# Antibody Fv mutations against a CSD domain-containing protein

The target was a CSD domain-containing protein from the Terrabacteria group: MAKGNVKWFDQKRGYGFLSQKDGDDVFVYYKSIQKVGFKTLKEGEFVEFEIRARSKGHSEAVNVKIIQR

The starting Fv, numbered sequentially along each chain, was: VH: QVQLVQSGGEVKKPGASVKVSCKASGYTFTGSAISWVRQAPGQGLEWMGWIIPLFGVAKYAQKVQGRVSMTIDTHTSTANMELRSLRSDDTAVYYCAKDDNNNISSRDNNGILVWGQGTTVTVSS VL: DVVMTQSPLSLPVTLGQPASISCRSSQSLLDSRGDNDLSWFQQRPGQSPRRLIYKASDRASGVPDRFSGSGSGTDFTLKISRVEAEDVGVYYCMQDYQPPTTFGGGTKVEIK

Nothing was measured experimentally; all structures and binding effects are computational predictions.

## Round 1: heavy Leu54→Phe, light Asn36→Gln and Asp37→Tyr

These mutations were predicted to be deleterious, so the starting design remained the reference. Heavy Leu54 in CDR-H2 had rested against target His58, while neither CDR-L1 residue had a consistent target partner. The variant could not be placed reliably, leaving the cause unclear.

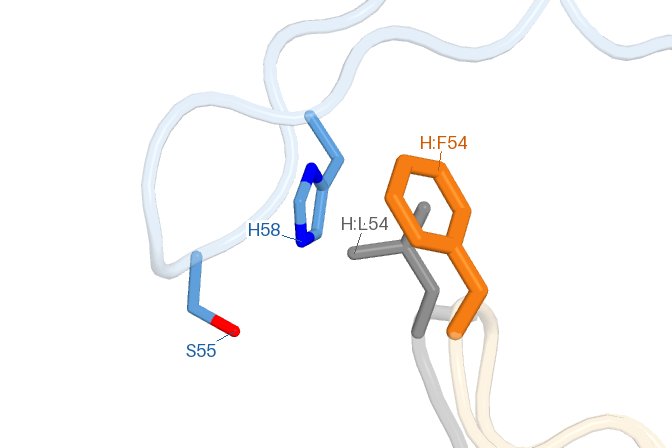
Heavy Leu54→Phe near target Ser55 and His58, with the old side chain gray, the new one orange and target residues blue. Only one of the repeated predictions is pictured each time, with dashes for its possible hydrogen bonds; the text counts only contacts that most of the models share.

## Round 2: heavy Arg107→Pro, light Tyr97→Leu

Predicted binding was weaker, and the pair was dropped. Heavy Arg107 in CDR-H3 had lain against target Trp8 and formed a salt bridge with target Glu43; light Tyr97 in CDR-L3 had only grazed target Lys12. Proline cannot supply that charge, a plausible cost, although no dependable pose emerged.

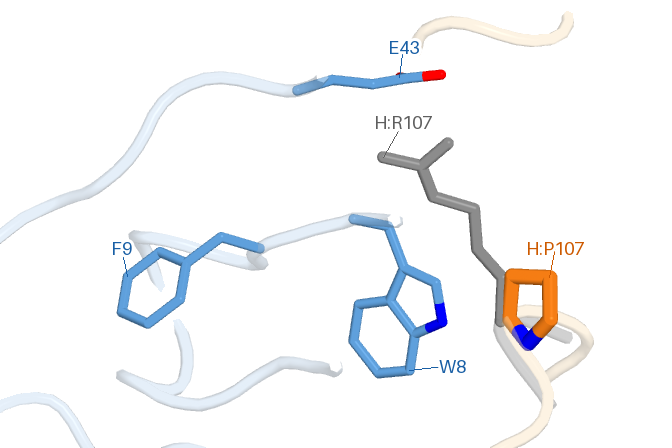
Heavy Arg107→Pro, overlaid on the reference pose, near target Trp8, Phe9 and Glu43.

## Round 3: heavy Leu54→Ile, light Asp96→Asn and Tyr97→Leu

This combination was expected to hurt and was discarded. Light Asp96 in CDR-L3 had formed a salt bridge with target Arg13, which neutral asparagine cannot do. With the pose uncertain, however, the mutations beside target His58 and Lys12 could also have been responsible.

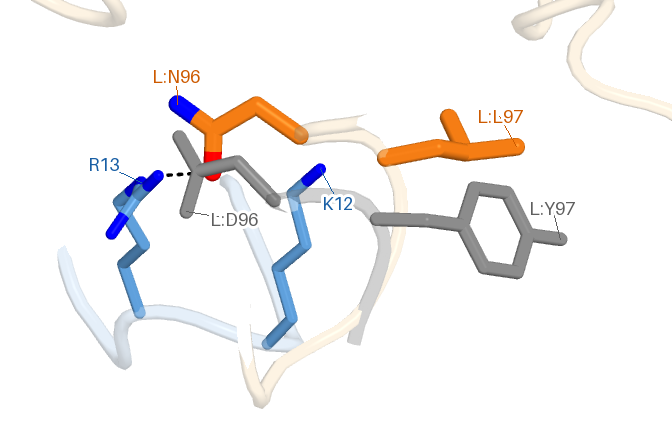
Light Asp96→Asn and Tyr97→Leu beside target Lys12 and Arg13.

## Round 4: heavy Ala33→Ile, Leu54→Phe and Phe55→Ile

Predicted binding was stronger, and this variant became the reference. Heavy Ile33 in CDR-H1 reached target Tyr15, where alanine had made no lasting contact. Heavy Phe54 kept target His58 and added Phe27. Heavy Ile55 retained target Phe27 but exchanged Arg54 for Tyr29.

Elsewhere, heavy Ile104 gained target Phe17, while heavy Trp50 left target Tyr15 and heavy Ala58 lost its backbone hydrogen bond to target Tyr29. Better hydrophobic coverage of the strands' aromatic residues probably outweighed those losses.

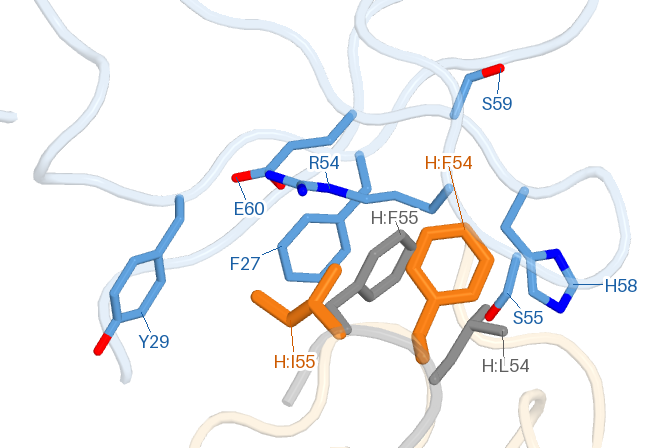
Heavy Phe55→Ile and Leu54→Phe among target Phe27, Tyr29, Arg54 and His58.

## Round 5: heavy Thr30→Ser, light Tyr97→Glu

The pair was predicted to be beneficial and was carried forward. Light Glu97 turned a glancing contact with target Lys12 into a salt bridge, whereas heavy position 30 merely brushed target His58 before and after. Heavy Ile55 also gained target Glu60. Charge pairing seemed the likeliest explanation, though it was not tested alone.

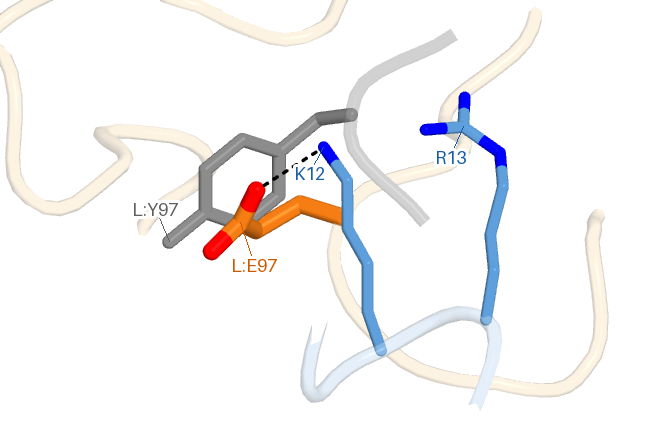
Light Tyr97→Glu beside target Lys12 and Arg13.

## Round 6: heavy Gly31→Glu, light Asp37→Tyr and Thr101→Ile

These mutations were expected to help and joined the reference. Light Asp37, by now salt-bridged to target Lys12, gave way to a tyrosine packed against that lysine. Heavy Glu31 just reached target His58, and light position 101 stayed out of contact.

Heavy Ile33 moved from target Tyr15 to Arg13, heavy Asp99 gained a salt bridge to that arginine, and heavy Ile52 lost target Phe27. Fuller engagement of the target's basic loop may explain the gain.

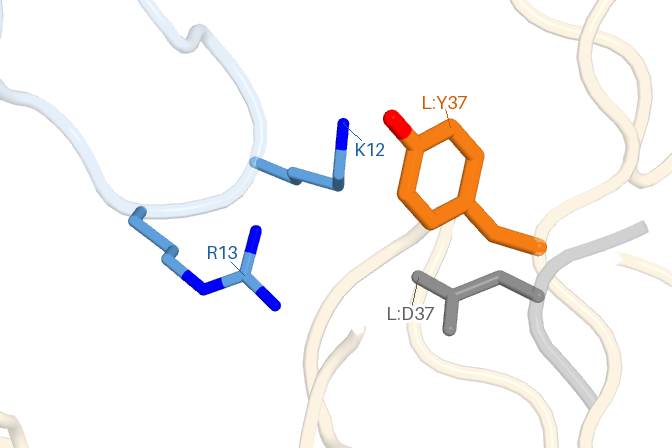
Light Asp37→Tyr beside target Lys12 and Arg13.

## Round 7: heavy Ser105→Asp and Asn109→Tyr, light Arg33→Asn

The set was predicted to be highly damaging and was dropped. Heavy Ser105 in CDR-H3 had made a backbone hydrogen bond to target Trp8. Aspartate kept the packing on target Phe17 and paired with target Lys7, but lost that hydrogen bond and approached target Asp25, suggesting repulsion. Heavy Tyr109 still engaged target Arg13, and light position 33 remained uninvolved.

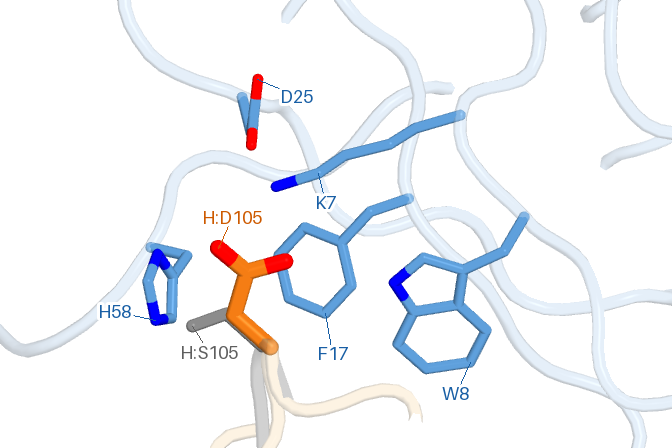
Heavy Ser105→Asp among target Lys7, Trp8, Phe17 and Asp25.

## Round 8: heavy Asn103→Asp, light Ala60→Asp and Gln98→Tyr

This variant was expected to be a stronger binder and became the reference. None of the replaced residues had held the target consistently. Afterwards, only heavy Asp103 in CDR-H3 did, hydrogen-bonding to target His58. A carboxylate suits a histidine partner and may have contributed, even as heavy Asn109 lost its backbone hydrogen bond to target Arg13.

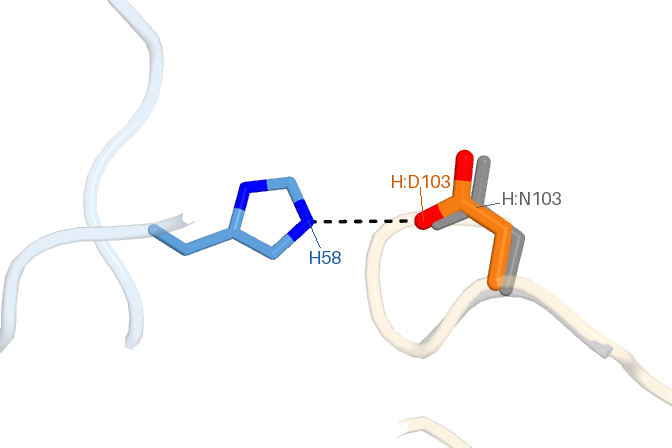
Heavy Asn103→Asp beside target His58.

## Round 9: heavy Ile33→Glu and Ile55→Met

Predicted binding was much weaker, and the reference stood. Heavy Glu33 added a salt bridge to target Arg13 and a hydrogen bond to target Tyr15, while heavy Met55 traded target Tyr29 for Arg54 and Glu60. But the pose shifted, breaking the bonds from heavy Phe54, Asp99 and Asp103 to target Arg54, Arg13 and His58, respectively. The local gains apparently cost more elsewhere.

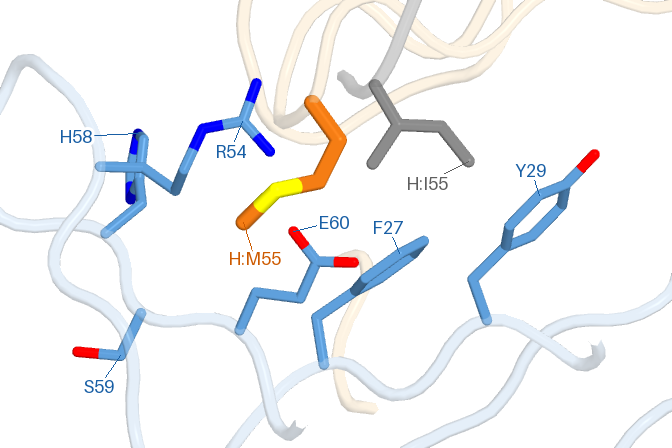
Heavy Ile55→Met among target Phe27, Tyr29, Arg54 and Glu60.

## Round 10: heavy Ile55→Glu and Ile104→Leu

The pair was predicted to be strongly deleterious and was discarded. Heavy Glu55 lost isoleucine's packing on target Phe27 and Tyr29, a surface poorly suited to a carboxylate. In CDR-H3, heavy Ile104 had spanned target Tyr15, Phe17 and Phe27; leucine missed Phe27. Thinner aromatic coverage probably mattered, alongside lost hydrogen bonds from heavy Asp103 and Arg107.

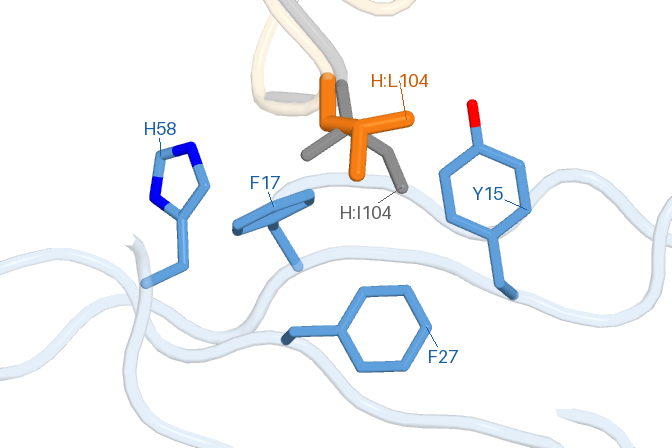
Heavy Ile104→Leu among target Tyr15, Phe17, Phe27 and His58.

## Round 11: heavy Ile55→Gly and Ile104→Leu

This pair was expected to hurt severely and was not kept. Heavy Gly55, lacking a side chain, let go of target Phe27 and Tyr29, and heavy Leu104 this time missed target Phe17. Lost packing again seemed likely to matter, but leucine was never tried alone, so its share was unknown.

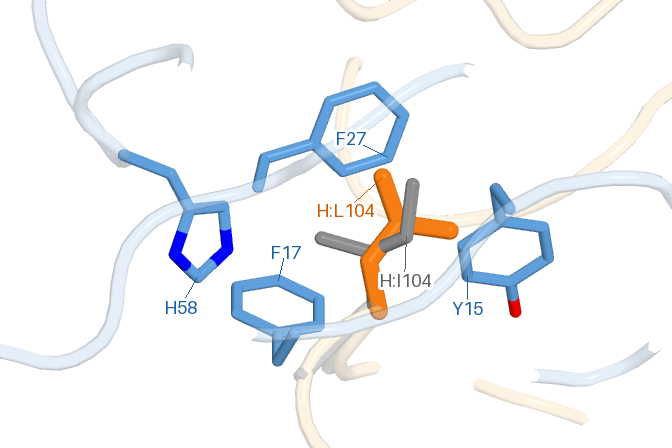
Heavy Ile104→Leu with target Tyr15, Phe17, Phe27 and His58.

## Round 12: heavy Ile52→Leu and Asp103→Pro, light Tyr37→Met

The variant was expected to be a far weaker binder and was set aside. Heavy Leu52 in CDR-H2 packed against target Tyr15 and Phe27, where isoleucine had only skimmed the surface, but heavy Ile104 lost target Phe27. Heavy Pro103 gave up the hydrogen bond to target His58, and light Met37 scarcely reached target Lys12. Proline's constrained backbone may also have disturbed CDR-H3.

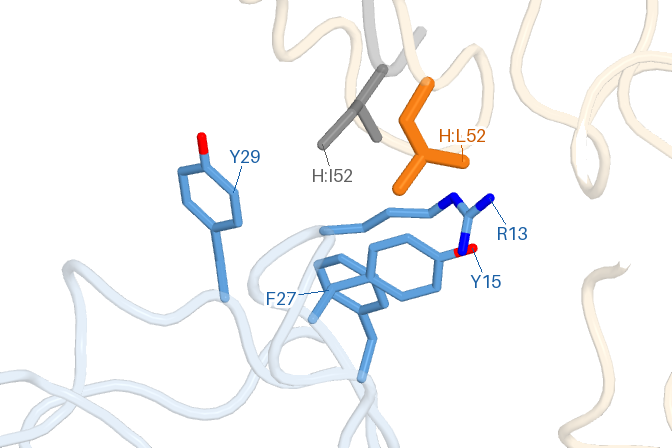
Heavy Ile52→Leu among target Arg13, Tyr15, Phe27 and Tyr29.

## Round 13: heavy Glu31→Tyr and Arg107→Asn, light Pro99→Gln

These mutations were predicted to be very damaging, leaving the reference unchanged. Heavy Asn107 still touched target Trp8 but lost arginine's bonds to target Glu43 and the Lys7 backbone, presumably for want of charge and reach. Heavy Tyr31 settled against target His58, which lost its bond to heavy Asp103. Light Gln99 replaced packing on target Lys12 with a hydrogen bond to its backbone.

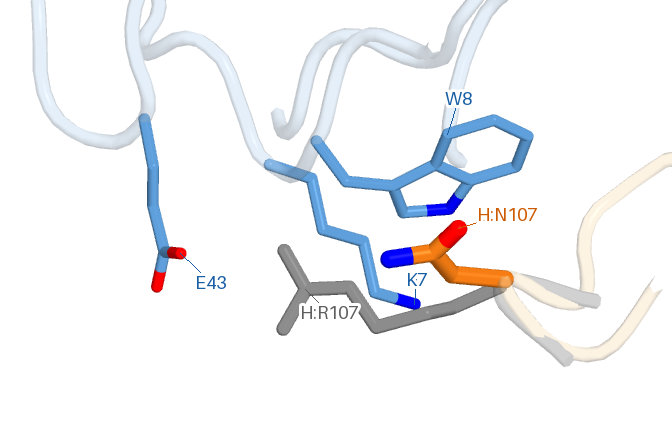
Heavy Arg107→Asn near target Lys7, Trp8 and Glu43.

## Round 14: heavy Ile33→Ala and Phe54→Leu, light Glu97→Tyr

Predicted binding was far weaker with these reversions, and they were dropped. They shrank side chains that had covered target Arg13, Phe27 and His58, and removed the charge paired with target Lys12. Those were plausible costs, but the complex was too uncertain to show what replaced the contacts.

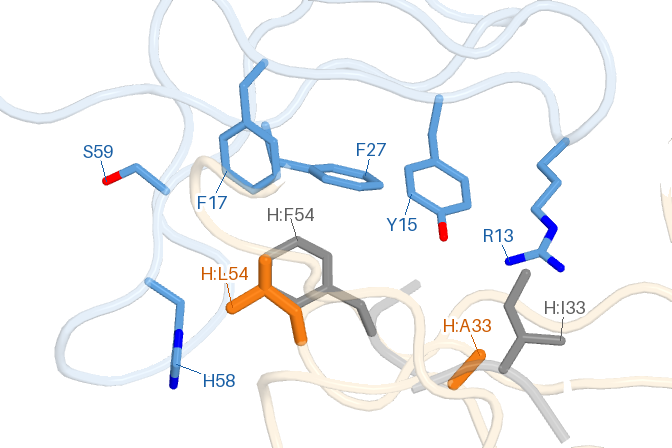
Heavy Phe54→Leu and Ile33→Ala near target Arg13, Tyr15, Phe27 and His58.

## Round 15: heavy Glu31→Leu and Phe54→Leu, light Glu97→Asp

The combination was expected to hurt greatly and was discarded. Heavy Leu31 packed against target His58, light Asp97 kept the salt bridge to target Lys12, and heavy Leu54 still met target Phe27 and His58. Hydrogen bonds from heavy positions 54 and 107 to target Arg54 and Lys7 disappeared, as did some packing on the basic loop. The contacts only partly explained so large an effect.

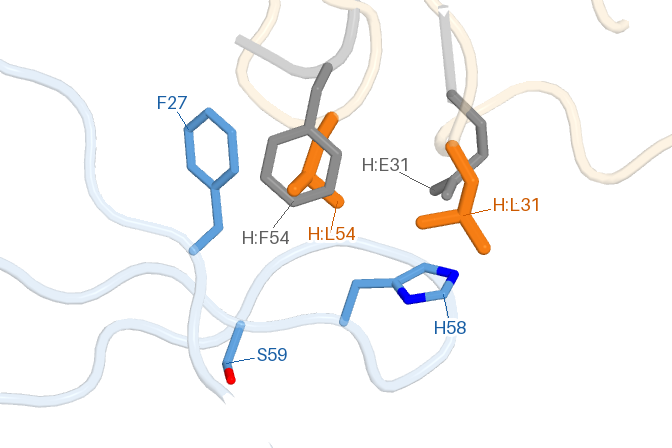
Heavy Phe54→Leu and Glu31→Leu near target Phe27, His58 and Ser59.

## Round 16: heavy Glu31→Gln and Ile104→Val, light Tyr37→Asp

This set was predicted to be deleterious and was not adopted. Heavy Gln31 still grazed target His58, heavy Val104 kept isoleucine's aromatic partners, and light Asp37 swapped packing on target Lys12 for a salt bridge. Heavy Asp103 lost its hydrogen bond to target His58, one possible cause.

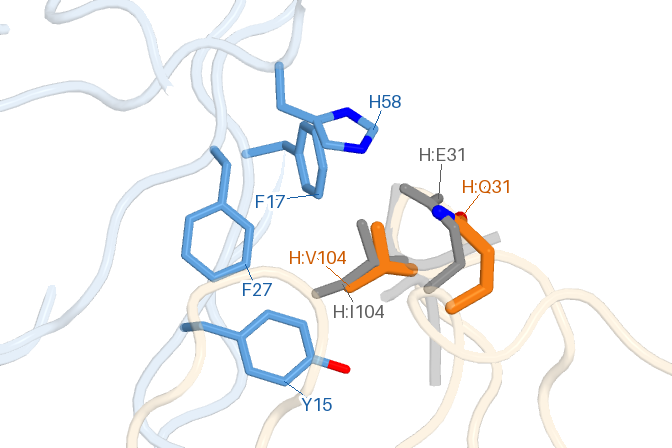
Heavy Ile104→Val and Glu31→Gln near target Tyr15, Phe17, Phe27 and His58.

## The final design and what the predictions favored

The best design was the round 8 reference, carrying the mutations of rounds 4, 5, 6 and 8: VH: QVQLVQSGGEVKKPGASVKVSCKASGYTFSESIISWVRQAPGQGLEWMGWIIPFIGVAKYAQKVQGRVSMTIDTHTSTANMELRSLRSDDTAVYYCAKDDNNDISSRDNNGILVWGQGTTVTVSS VL: DVVMTQSPLSLPVTLGQPASISCRSSQSLLDSRGDNYLSWFQQRPGQSPRRLIYKASDRDSGVPDRFSGSGSGTDFTLKISRVEAEDVGVYYCMQDEYPPITFGGGTKVEIK

Its predicted binding was far stronger than the starting design's, and its interface was modelled with confidence.

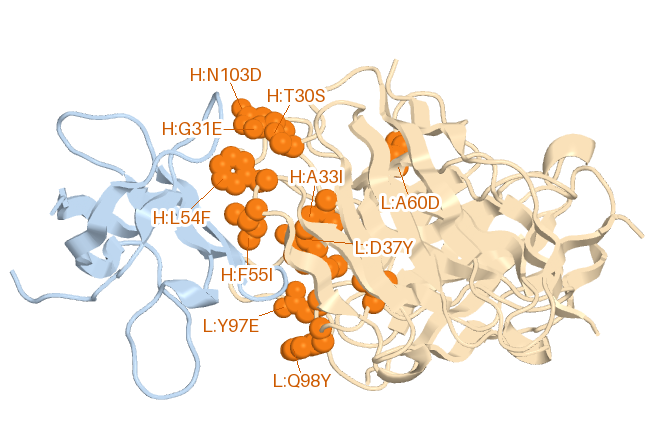
The final complex, with the target pale blue, the binder pale orange and side chains that differ from the start as orange spheres.

The predictions favored hydrophobic cover for target Tyr15, Phe17, Phe27 and Tyr29, supplied by aromatic heavy Phe54 and branched heavy Ile55 and Ile104. Around target Lys12 and Arg13, they favored acids (light Asp96 and Glu97, heavy Asp99) combined with packing side chains (heavy Ile33 and Trp50, light Tyr37 and Pro99). Completing the interface were a hydrogen-bond acceptor at heavy 103 for target His58, a small neutral serine at heavy 105, and a long, positive arginine at heavy 107 for target Trp8 and Glu43.

The models disfavored variants with an acid at heavy 33, 55 or 105, proline at heavy 103 or 107, or replacements for heavy Phe54, Ile55 or Arg107. Because the mutations came in groups, each single-position preference remained an inference.